# Side-chain edits in a minibinder against a bacterial peptidase A2 domain-containing protein

The binder covered a mixed surface on the target, a bacterial peptidase A2 domain-containing protein: exposed strands, neighboring proline-containing loops and a charged stretch of helix. The 71-residue minibinder lay across this surface with two helices. All structures and changes in binding came from computational prediction, and none was measured experimentally.

Target sequence: MPNDMGTFRVDIEVENPARPGQKRTLPSVLVDTGAELSWVPTELLESLGVERNNQWRFRQANGTVLERWTGTVSVYVAGKRAGDEVVFGEPGDLTLLGSRTLEGLNFRVEPVTKQLVDAGPAPAAVLVTA

Starting binder sequence: SAEAERYRQRFEWNFNLYKKLAKILPQLEREHAGGDPDITAEHVAFARDAVEGALGRAAYFRGEWEAALRQ

Co-folded model of the target and the binder:
Amino acid sequence: MPNDMGTFRVDIEVENPARPGQKRTLPSVLVDTGAELSWVPTELLESLGVERNNQWRFRQANGTVLERWTGTVSVYVAGKRAGDEVVFGEPGDLTLLGSRTLEGLNFRVEPVTKQLVDAGPAPAAVLVTA
Amino acid sequence: SAEAERYRQRFEWNFNLYKKLAKILPQLEREHAGGDPDITAEHVAFARDAVEGALGRAAYFRGEWEAALRQ
């Protein structure tokens, strides 16, 4: 099946940073580095009280444009956690772990082993002496 | 260039995320200091780390954007 050659899935947890202590698990989320943002079902986000902040426009392969809301979350993946902005996914949308979420967690995808690996020390933007 | 624009977008994304998280942090700090049993020191420390992380990534991508413009 075509999914087996490029399919990579991980469990994630999502939390509303304004209401810590209430986490929801999304099992077996597709890792899709072609997606800029992570997509999370709206029902899950609403159950956590996540508020809609911004609208984004997304262009599909057929040229049509979707508008979706985003909201601020805490995301947990494979022992790391970070603040993130995720898409409120409507029915029919895929649930995805996108590239900006991976960057925020300092992960990169190892394509041969299909694993999330630590991206290494983050470059220090501070401590440059004058 | 397409590389510079990608770095600019990453800068804006992380800076906007920083701003949203930074609005939440003072609320959590007040609730913890006020003795709310549901808001622990660990929750506040995570929120603070998330704010600082987003700001640090924004600074990183701004530097990469500036470097790409020089190329």
């Amino acid at each position: 099946m075509p999914n087996d050659m490029g399919t990579f899935r991980v469990d994630i947890e999502v939390e509303n940073p304004a209401r810590p202590g209430q986490k929801r698990t999304l099992p077996s989320v597709l890792v899709d580095t072609g997606a800029e943002l992570s997509w999370v079902p709206t029902e899950l986000l609403e159950s956590l009280g996540v508020e809609r902040n911004n609208q984004w426009r997304f262009r599909q392969a057929n040229g049509t444009v979707l508008e979706r809301w985003t909201g601020t979350v805490s995301v947990y993946v494979a022992g790391k956690r970070a603040g993130d902005e995720v898409v409120f996914g409507e029915p029919g949308d895929l649930t995805l772990l996108g590239s900006r979420t991976l960057e925020g967690l300092n992960f990169r995808v190892e394509p041969v082993t299909k694993q999330l690996v630590d991206a290494g020390p983050a470059p220090a933007a501070v401590l440059v002496t004058a | 260039s397409a590389e510079a624009e990608r770095y600019r977008q990453r800068f804006e994304w992380n800076f906007n995320l920083y701003k949203k998280l930074a609005k939440i942090l003072p609320q959590l700090e007040r609730e913890h200091a006020g003795g709310d049993p549901d808001i622990t020191a660990e929750h506040v420390a995570f929120a603070r780390d998330a704010v600082e992380g987003a700001l640090g990534r924004a600074a990183y991508f701004r530097g990469e954007w500036e470097a790409a413009l020089r190329q």

At the start, binder helix 1 presented Arg10, Trp13, Leu17, Lys20, Leu21, Ile24 and Leu28 to the target. Ile39 contributed from a loop, and helix 2 supplied His43, Phe46, Arg57 and Tyr60. Every edit was made in the binder, and each variant was built on and compared with the best design so far, termed the template.

(1) The edit p.Ala50Leu enlarged a helix 2 residue that only grazed target Gly83. It was predicted to stabilize the complex greatly, and the variant became the template. Leu50 rested against target Ala82 and Gly83. Binder Phe46 exchanged target Ala82 for Tyr76, and binder Arg10 lost its salt bridge to target Glu36. In this background, leucine probably helped by filling space over the strand and adjusting the neighboring packing.

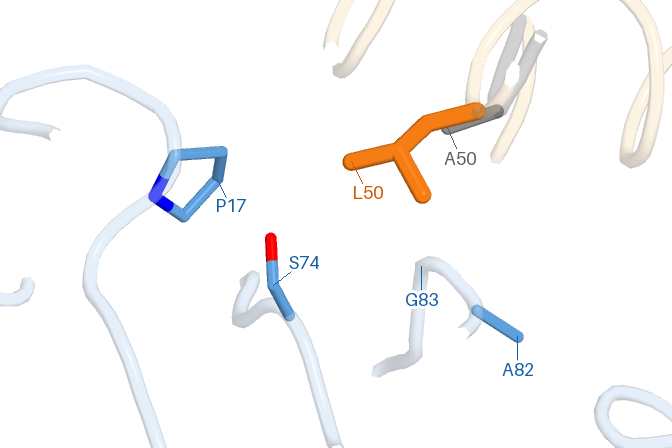
The edit p.Ala50Leu, with the old side chain gray, the new one orange, and target Pro17, Ser74, Ala82 and Gly83 blue. Each close-up shows one of several predicted models, with close polar atoms joined by dashes; only those that persist from model to model count as bonds in the text.

(2) In helix 1, p.Gln9Glu placed a negative charge where glutamine had brushed target Arg100. The edit was predicted to be neutral and was not kept. Glu9 made equally marginal contact, apparently too peripheral to form a useful ion pair.

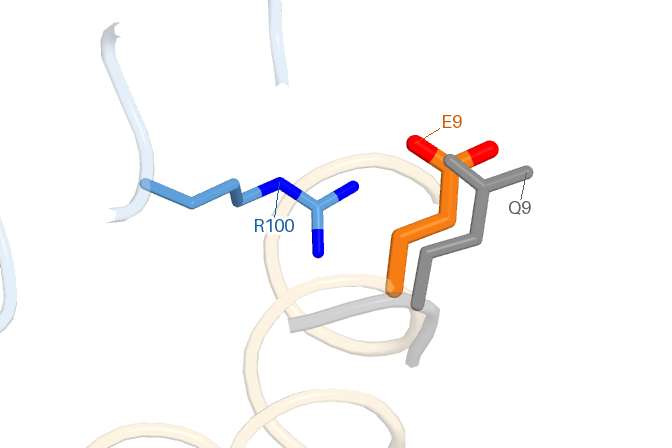
The edit p.Gln9Glu beside target Arg100.

(3) This variant combined p.Lys20Arg and p.Tyr60Phe. Lys20 had lain against target Asn53 and formed a salt bridge with Glu85, while Tyr60 had rested on target Pro123. The variant scored level with the template, which was retained. Arg20 preserved the salt bridge and Phe60 the proline contact, suggesting that the charge and ring were adequately replaced and the tyrosine hydroxyl was dispensable.

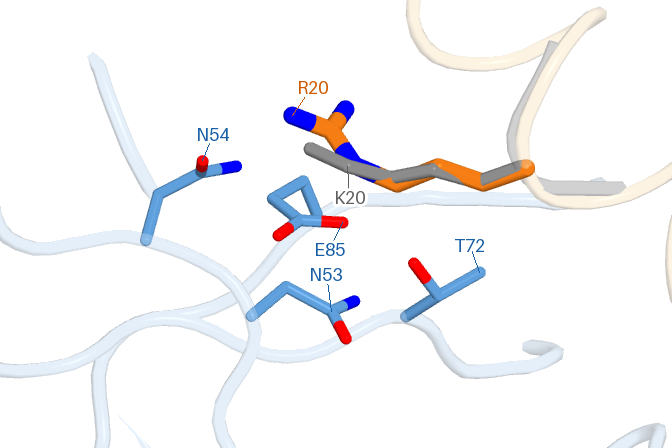
The edit p.Lys20Arg with target Asn53, Asn54, Thr72 and Glu85.

(4) The edit p.Leu21Trp altered a helix 1 leucine seated against target Pro17 and Thr72. The calculation strongly disfavored it, and it was discarded. The variant could not be placed reliably on the target, so its contacts were unknown. The bulky indole may have been too large for the space between the helix and the target.

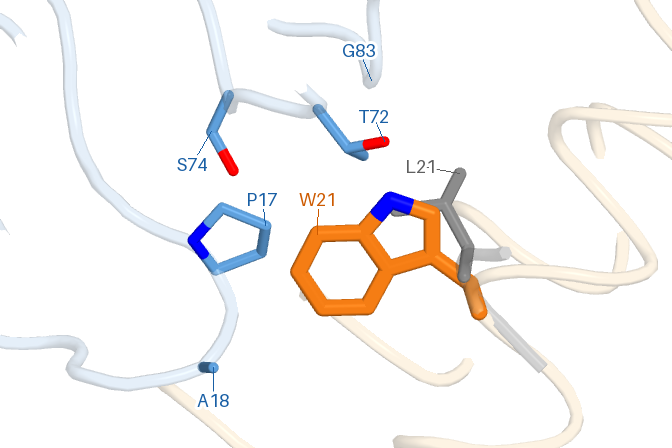
The edit p.Leu21Trp, laid onto the template's pose, with target Pro17, Thr72 and Gly83.

(5) In helix 2, p.Gly56Ala added a methyl group where glycine had skimmed target Ala124 and Ala125. Predicted binding was essentially unchanged, and the template stood. Ala56 only lightly touched these residues and target Pro123. Alanine generally suits helices better than glycine, but it seemed to add little packing here.

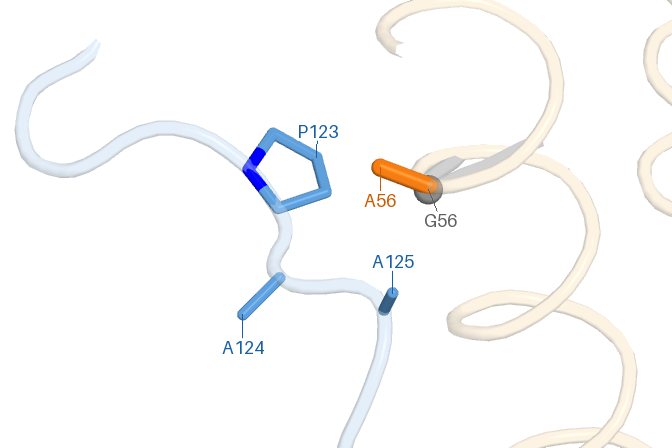
The edit p.Gly56Ala with target Pro123, Ala124 and Ala125.

(6) The edits p.Trp13Asp and p.Ile24Trp were made together. Trp13 had nestled among target Leu37, Trp56, Glu85 and Arg100, and Ile24 had met target Pro17 and Ala18. The pair was predicted to diminish binding sharply and was rejected. No dependable model of the complex emerged. Aspartate may have removed hydrophobic packing and repelled Glu85, or tryptophan may have crowded the target loop; their effects could not be separated.

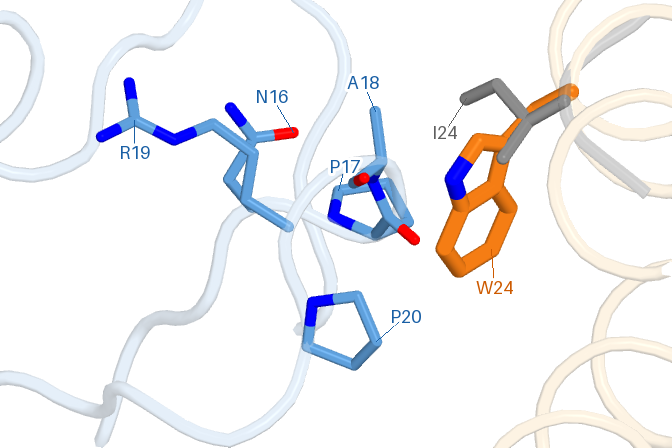
The edit p.Ile24Trp, laid onto the template's pose, with target residues Asn16 to Pro20.

(7) The edit p.Phe46Glu replaced a helix 2 ring that had lain across target Ser74, Tyr76 and Arg81. It was predicted to boost binding and was carried forward. Glu46 formed a salt bridge with Arg81, and binder Leu50 now also leaned on that arginine. Charge pairing and the added packing plausibly outweighed both the lost aromatic contacts and the nearby negative charge of target Glu15.

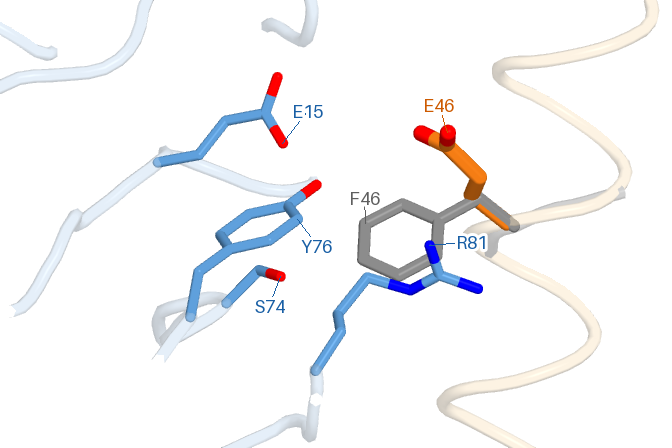
The edit p.Phe46Glu with target Glu15, Ser74, Tyr76 and Arg81.

(8) With p.Gln9Arg, a positive residue replaced the glutamine at the fringe of target Arg100. The calculation neither favored nor disfavored the edit, and Gln9 stayed. Arg9 lay near the like charge of Arg100, but solvent exposure and side-chain flexibility may have softened any repulsion.

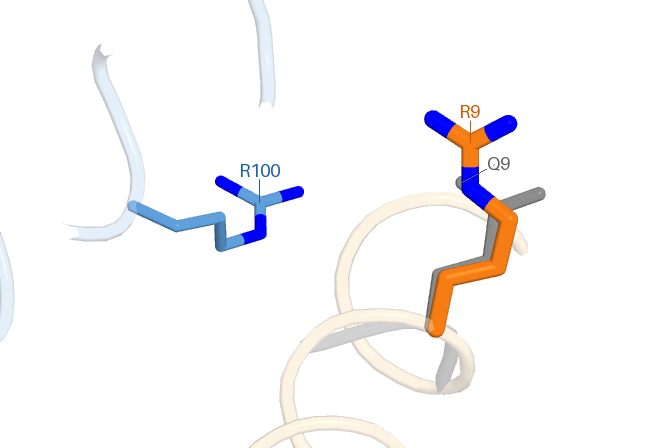
The edit p.Gln9Arg beside target Arg100.

(9) The edit p.Asn14Leu changed a helix 1 residue in faint contact with target Glu103. It was predicted to be neutral and was set aside. Leu14 found no consistent partner. Binder Arg57 gained a salt bridge to target Glu103 but lost its hydrogen bond to the Gly104 backbone, while binder Lys20 lost its hydrogen bond to target Asn54 and its packing against Glu85. These shifts may have offset one another.

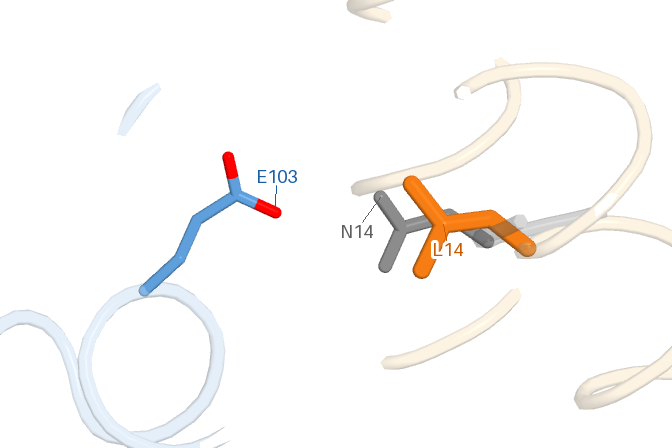
The edit p.Asn14Leu beside target Glu103.

(10) The edit p.Gly56Ala recurred in the template carrying Glu46, where Gly56 grazed target Pro123, Ala124 and Ala125. The variant scored about the same as the template and was not adopted. Alanine made the same glancing contacts, presumably because a methyl group reached too short a distance.

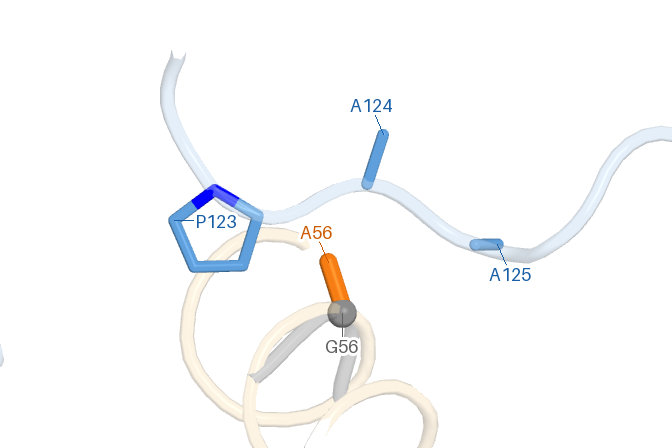
The edit p.Gly56Ala near target Pro123, Ala124 and Ala125.

(11) Two helix 1 edits, p.Trp13Phe and p.Pro26Ala, were combined. Trp13 had contacted target Leu37, Trp56, Glu85 and Arg100, whereas Pro26 had no lasting target contact. The combination was predicted to be beneficial and became the template. Phe13 kept the same partners, Ala26 stayed off the interface, and binder Lys20 lost its packing against Glu85. The smaller ring may have fitted better, or removing proline may have regularized the helix, but neither edit was tested alone.

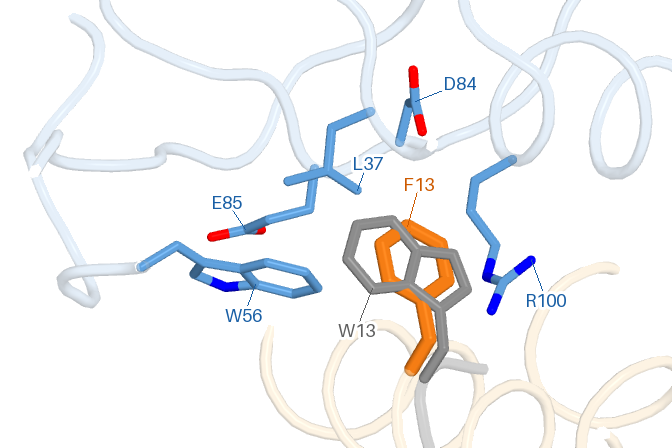
The edit p.Trp13Phe with target Leu37, Trp56, Glu85 and Arg100.

(12) This variant paired p.Gln9Pro with p.Leu50Ser. Gln9 had brushed target Arg100, and Leu50 had rested on target Arg81 and Ala82. The pair was predicted neither to stabilize nor to destabilize the complex, and was not kept. Pro9 had no consistent contact, while Ser50 hydrogen-bonded to Arg81. Binder Glu46 traded its Arg81 salt bridge for a backbone hydrogen bond, and binder Leu21 reached target Gly83. These new contacts possibly compensated for the missing leucine.

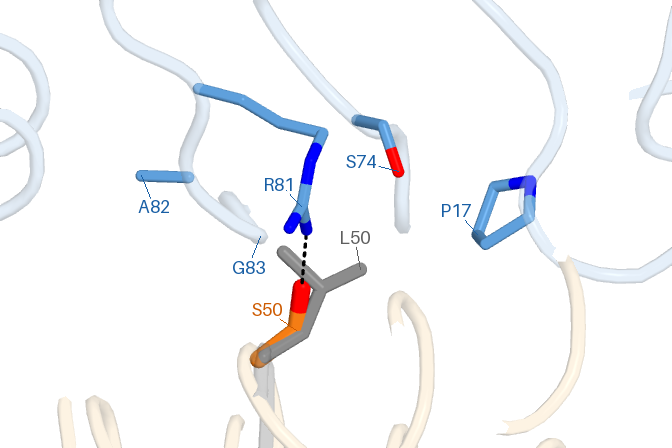
The edit p.Leu50Ser with target Arg81, Ala82 and Gly83.

(13) The edits p.Arg10Lys and p.Lys20Thr altered two salt-bridging residues. Arg10 had paired with target Glu103 near Arg100, and Lys20 with target Glu85 while also contacting Asn53 and Asn54. The variant scored on a par with the template, which remained in place. Lys10 maintained its bridge, Thr20 settled against target Thr72, and binder Gln9 gained a backbone hydrogen bond with Arg100. The bridge to Glu85 therefore appeared replaceable.

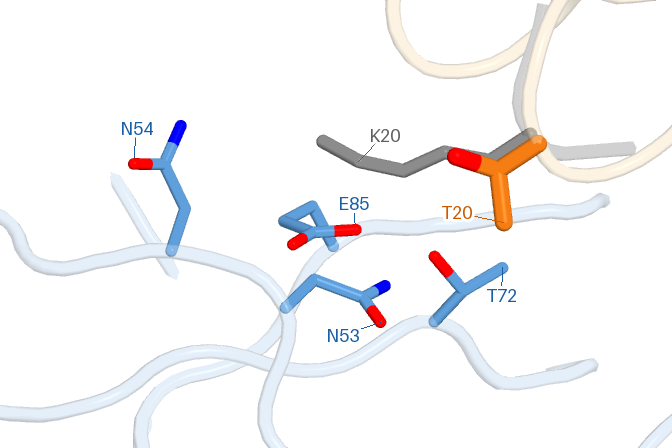
The edit p.Lys20Thr with target Asn53, Asn54, Thr72 and Glu85.

(14) In helix 2, p.His43Met and p.Leu50Met replaced a histidine lying on target Pro20 and a leucine lying on target Arg81 and Ala82. The calculation showed no preference, so neither edit was retained. Met43 still met Pro20, and Met50 extended its reach to target Ser74 and Gly83. Binder Leu21 also gained Gly83, but binder Lys20 lost its salt bridge. Methionine's flexibility may have offset the broader packing.

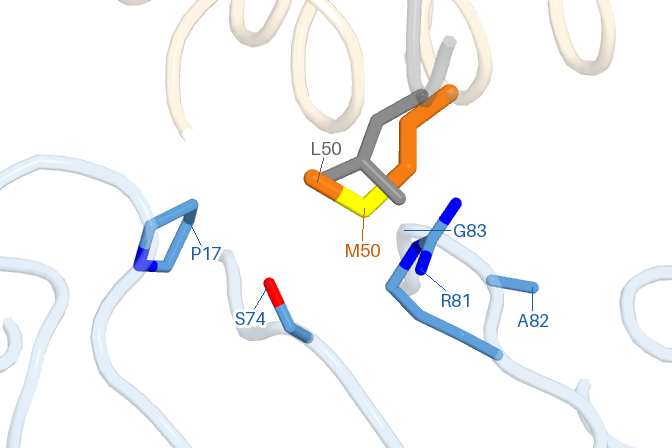
The edit p.Leu50Met with target Ser74, Arg81, Ala82 and Gly83.

(15) The edits p.Arg10Gln and p.Lys20Tyr removed the charges that had paired with target Glu103 and Glu85, respectively. Together they were predicted to be neutral, and the template was unchanged. Gln10 hydrogen-bonded to Glu103. Tyr20 lay against target Asn53, Asn54 and Thr72, with hydrogen bonds to Asn54 and the Asn53 backbone. Uncharged interactions seemingly substituted for both salt bridges.

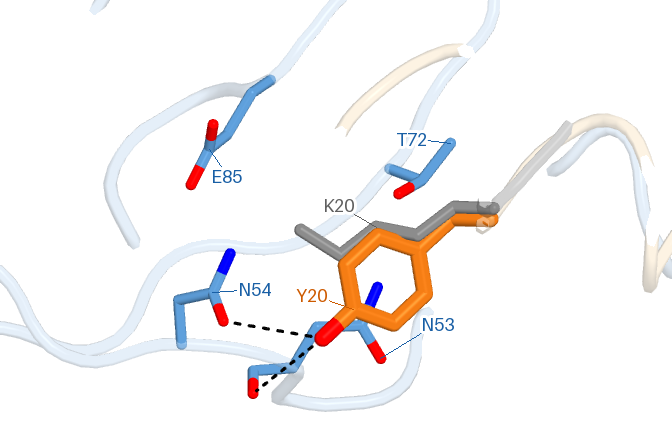
The edit p.Lys20Tyr with target Asn53, Asn54, Thr72 and Glu85.

(16) This variant carried p.Gln9Ile and p.Asp49Ser. Gln9 had skimmed target Arg100, and Asp49, in helix 2, had formed a salt bridge with target Arg81. Computed binding hardly moved, and both edits were dropped. Ile9 grazed target Glu36, and Ser49 scarcely reached Arg81. Binder Glu46 may have sufficed as the arginine's charged partner.

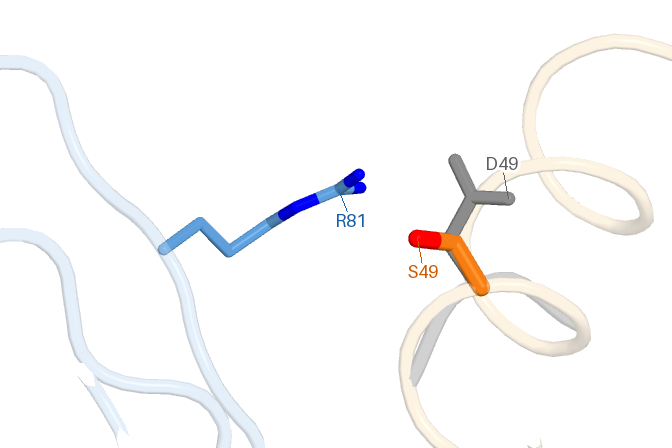
The edit p.Asp49Ser beside target Arg81.

(17) The edit p.Lys20Tyr was joined by p.Leu28Val. Lys20 had engaged target Asn53, Asn54 and Glu85, and Leu28 had covered target Pro20. The variant scored alongside the template and did not replace it. Tyr20 rested on target Asn53 and Thr72 and hydrogen-bonded to Asn54, while the shorter Val28 only brushed target Pro17. Either the Leu28 contact mattered little or tyrosine made up for its loss.

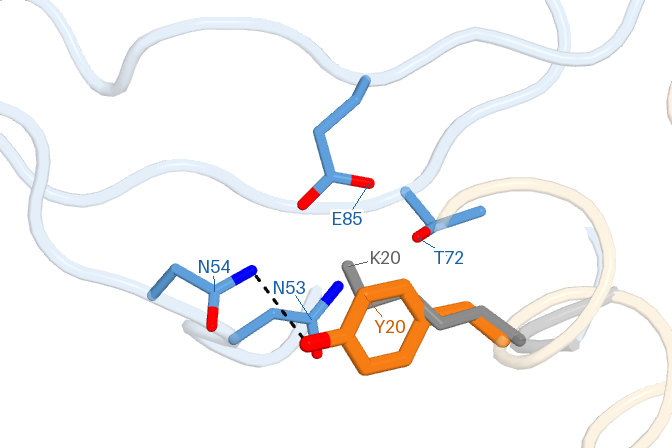
The edit p.Lys20Tyr near target Asn53, Asn54, Thr72 and Glu85.

The best design was variant 11, which carried p.Trp13Phe, p.Pro26Ala, p.Phe46Glu and p.Ala50Leu. It scored far above the starting design, and its interface was predicted with confidence.

Final binder sequence: SAEAERYRQRFEFNFNLYKKLAKILAQLEREHAGGDPDITAEHVAEARDLVEGALGRAAYFRGEWEAALRQ

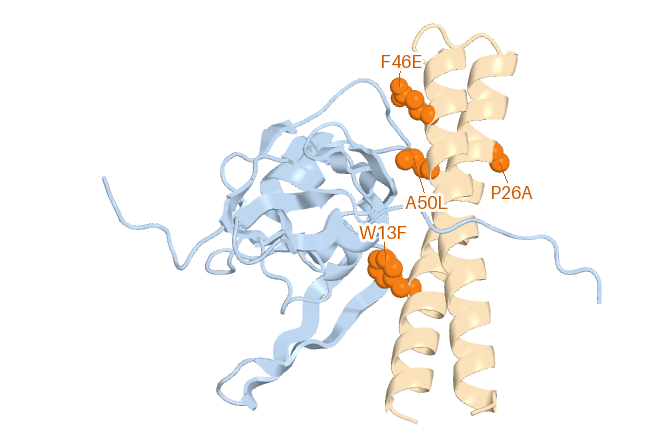
The whole final complex, with the target pale blue, the binder pale orange and side chains differing from the start as orange spheres.

Overall, the predictions favored a hydrophobic face on binder helix 1. An aromatic residue at position 13 met target Leu37 and Trp56, with phenylalanine preferred when accompanied by binder Ala26. Aliphatic Leu17, which was never varied, and Leu21 covered the target strands, and Ile24 covered the adjacent loop. On helix 2, the calculation favored glutamate over phenylalanine at position 46, facing target Arg81, and leucine over alanine at position 50. Methionine or a hydrogen-bonding serine also served at position 50 in later paired edits, suggesting that engaging the Arg81 strand mattered more than hydrophobicity itself.

Binder positions 10 and 20 accepted positive or uncharged polar side chains, and edits at the peripheral positions 9, 14 and 56 brought no predicted gain. The changes to avoid, according to the predictions, were tryptophan at position 21 and the combination of aspartate at 13 with tryptophan at 24.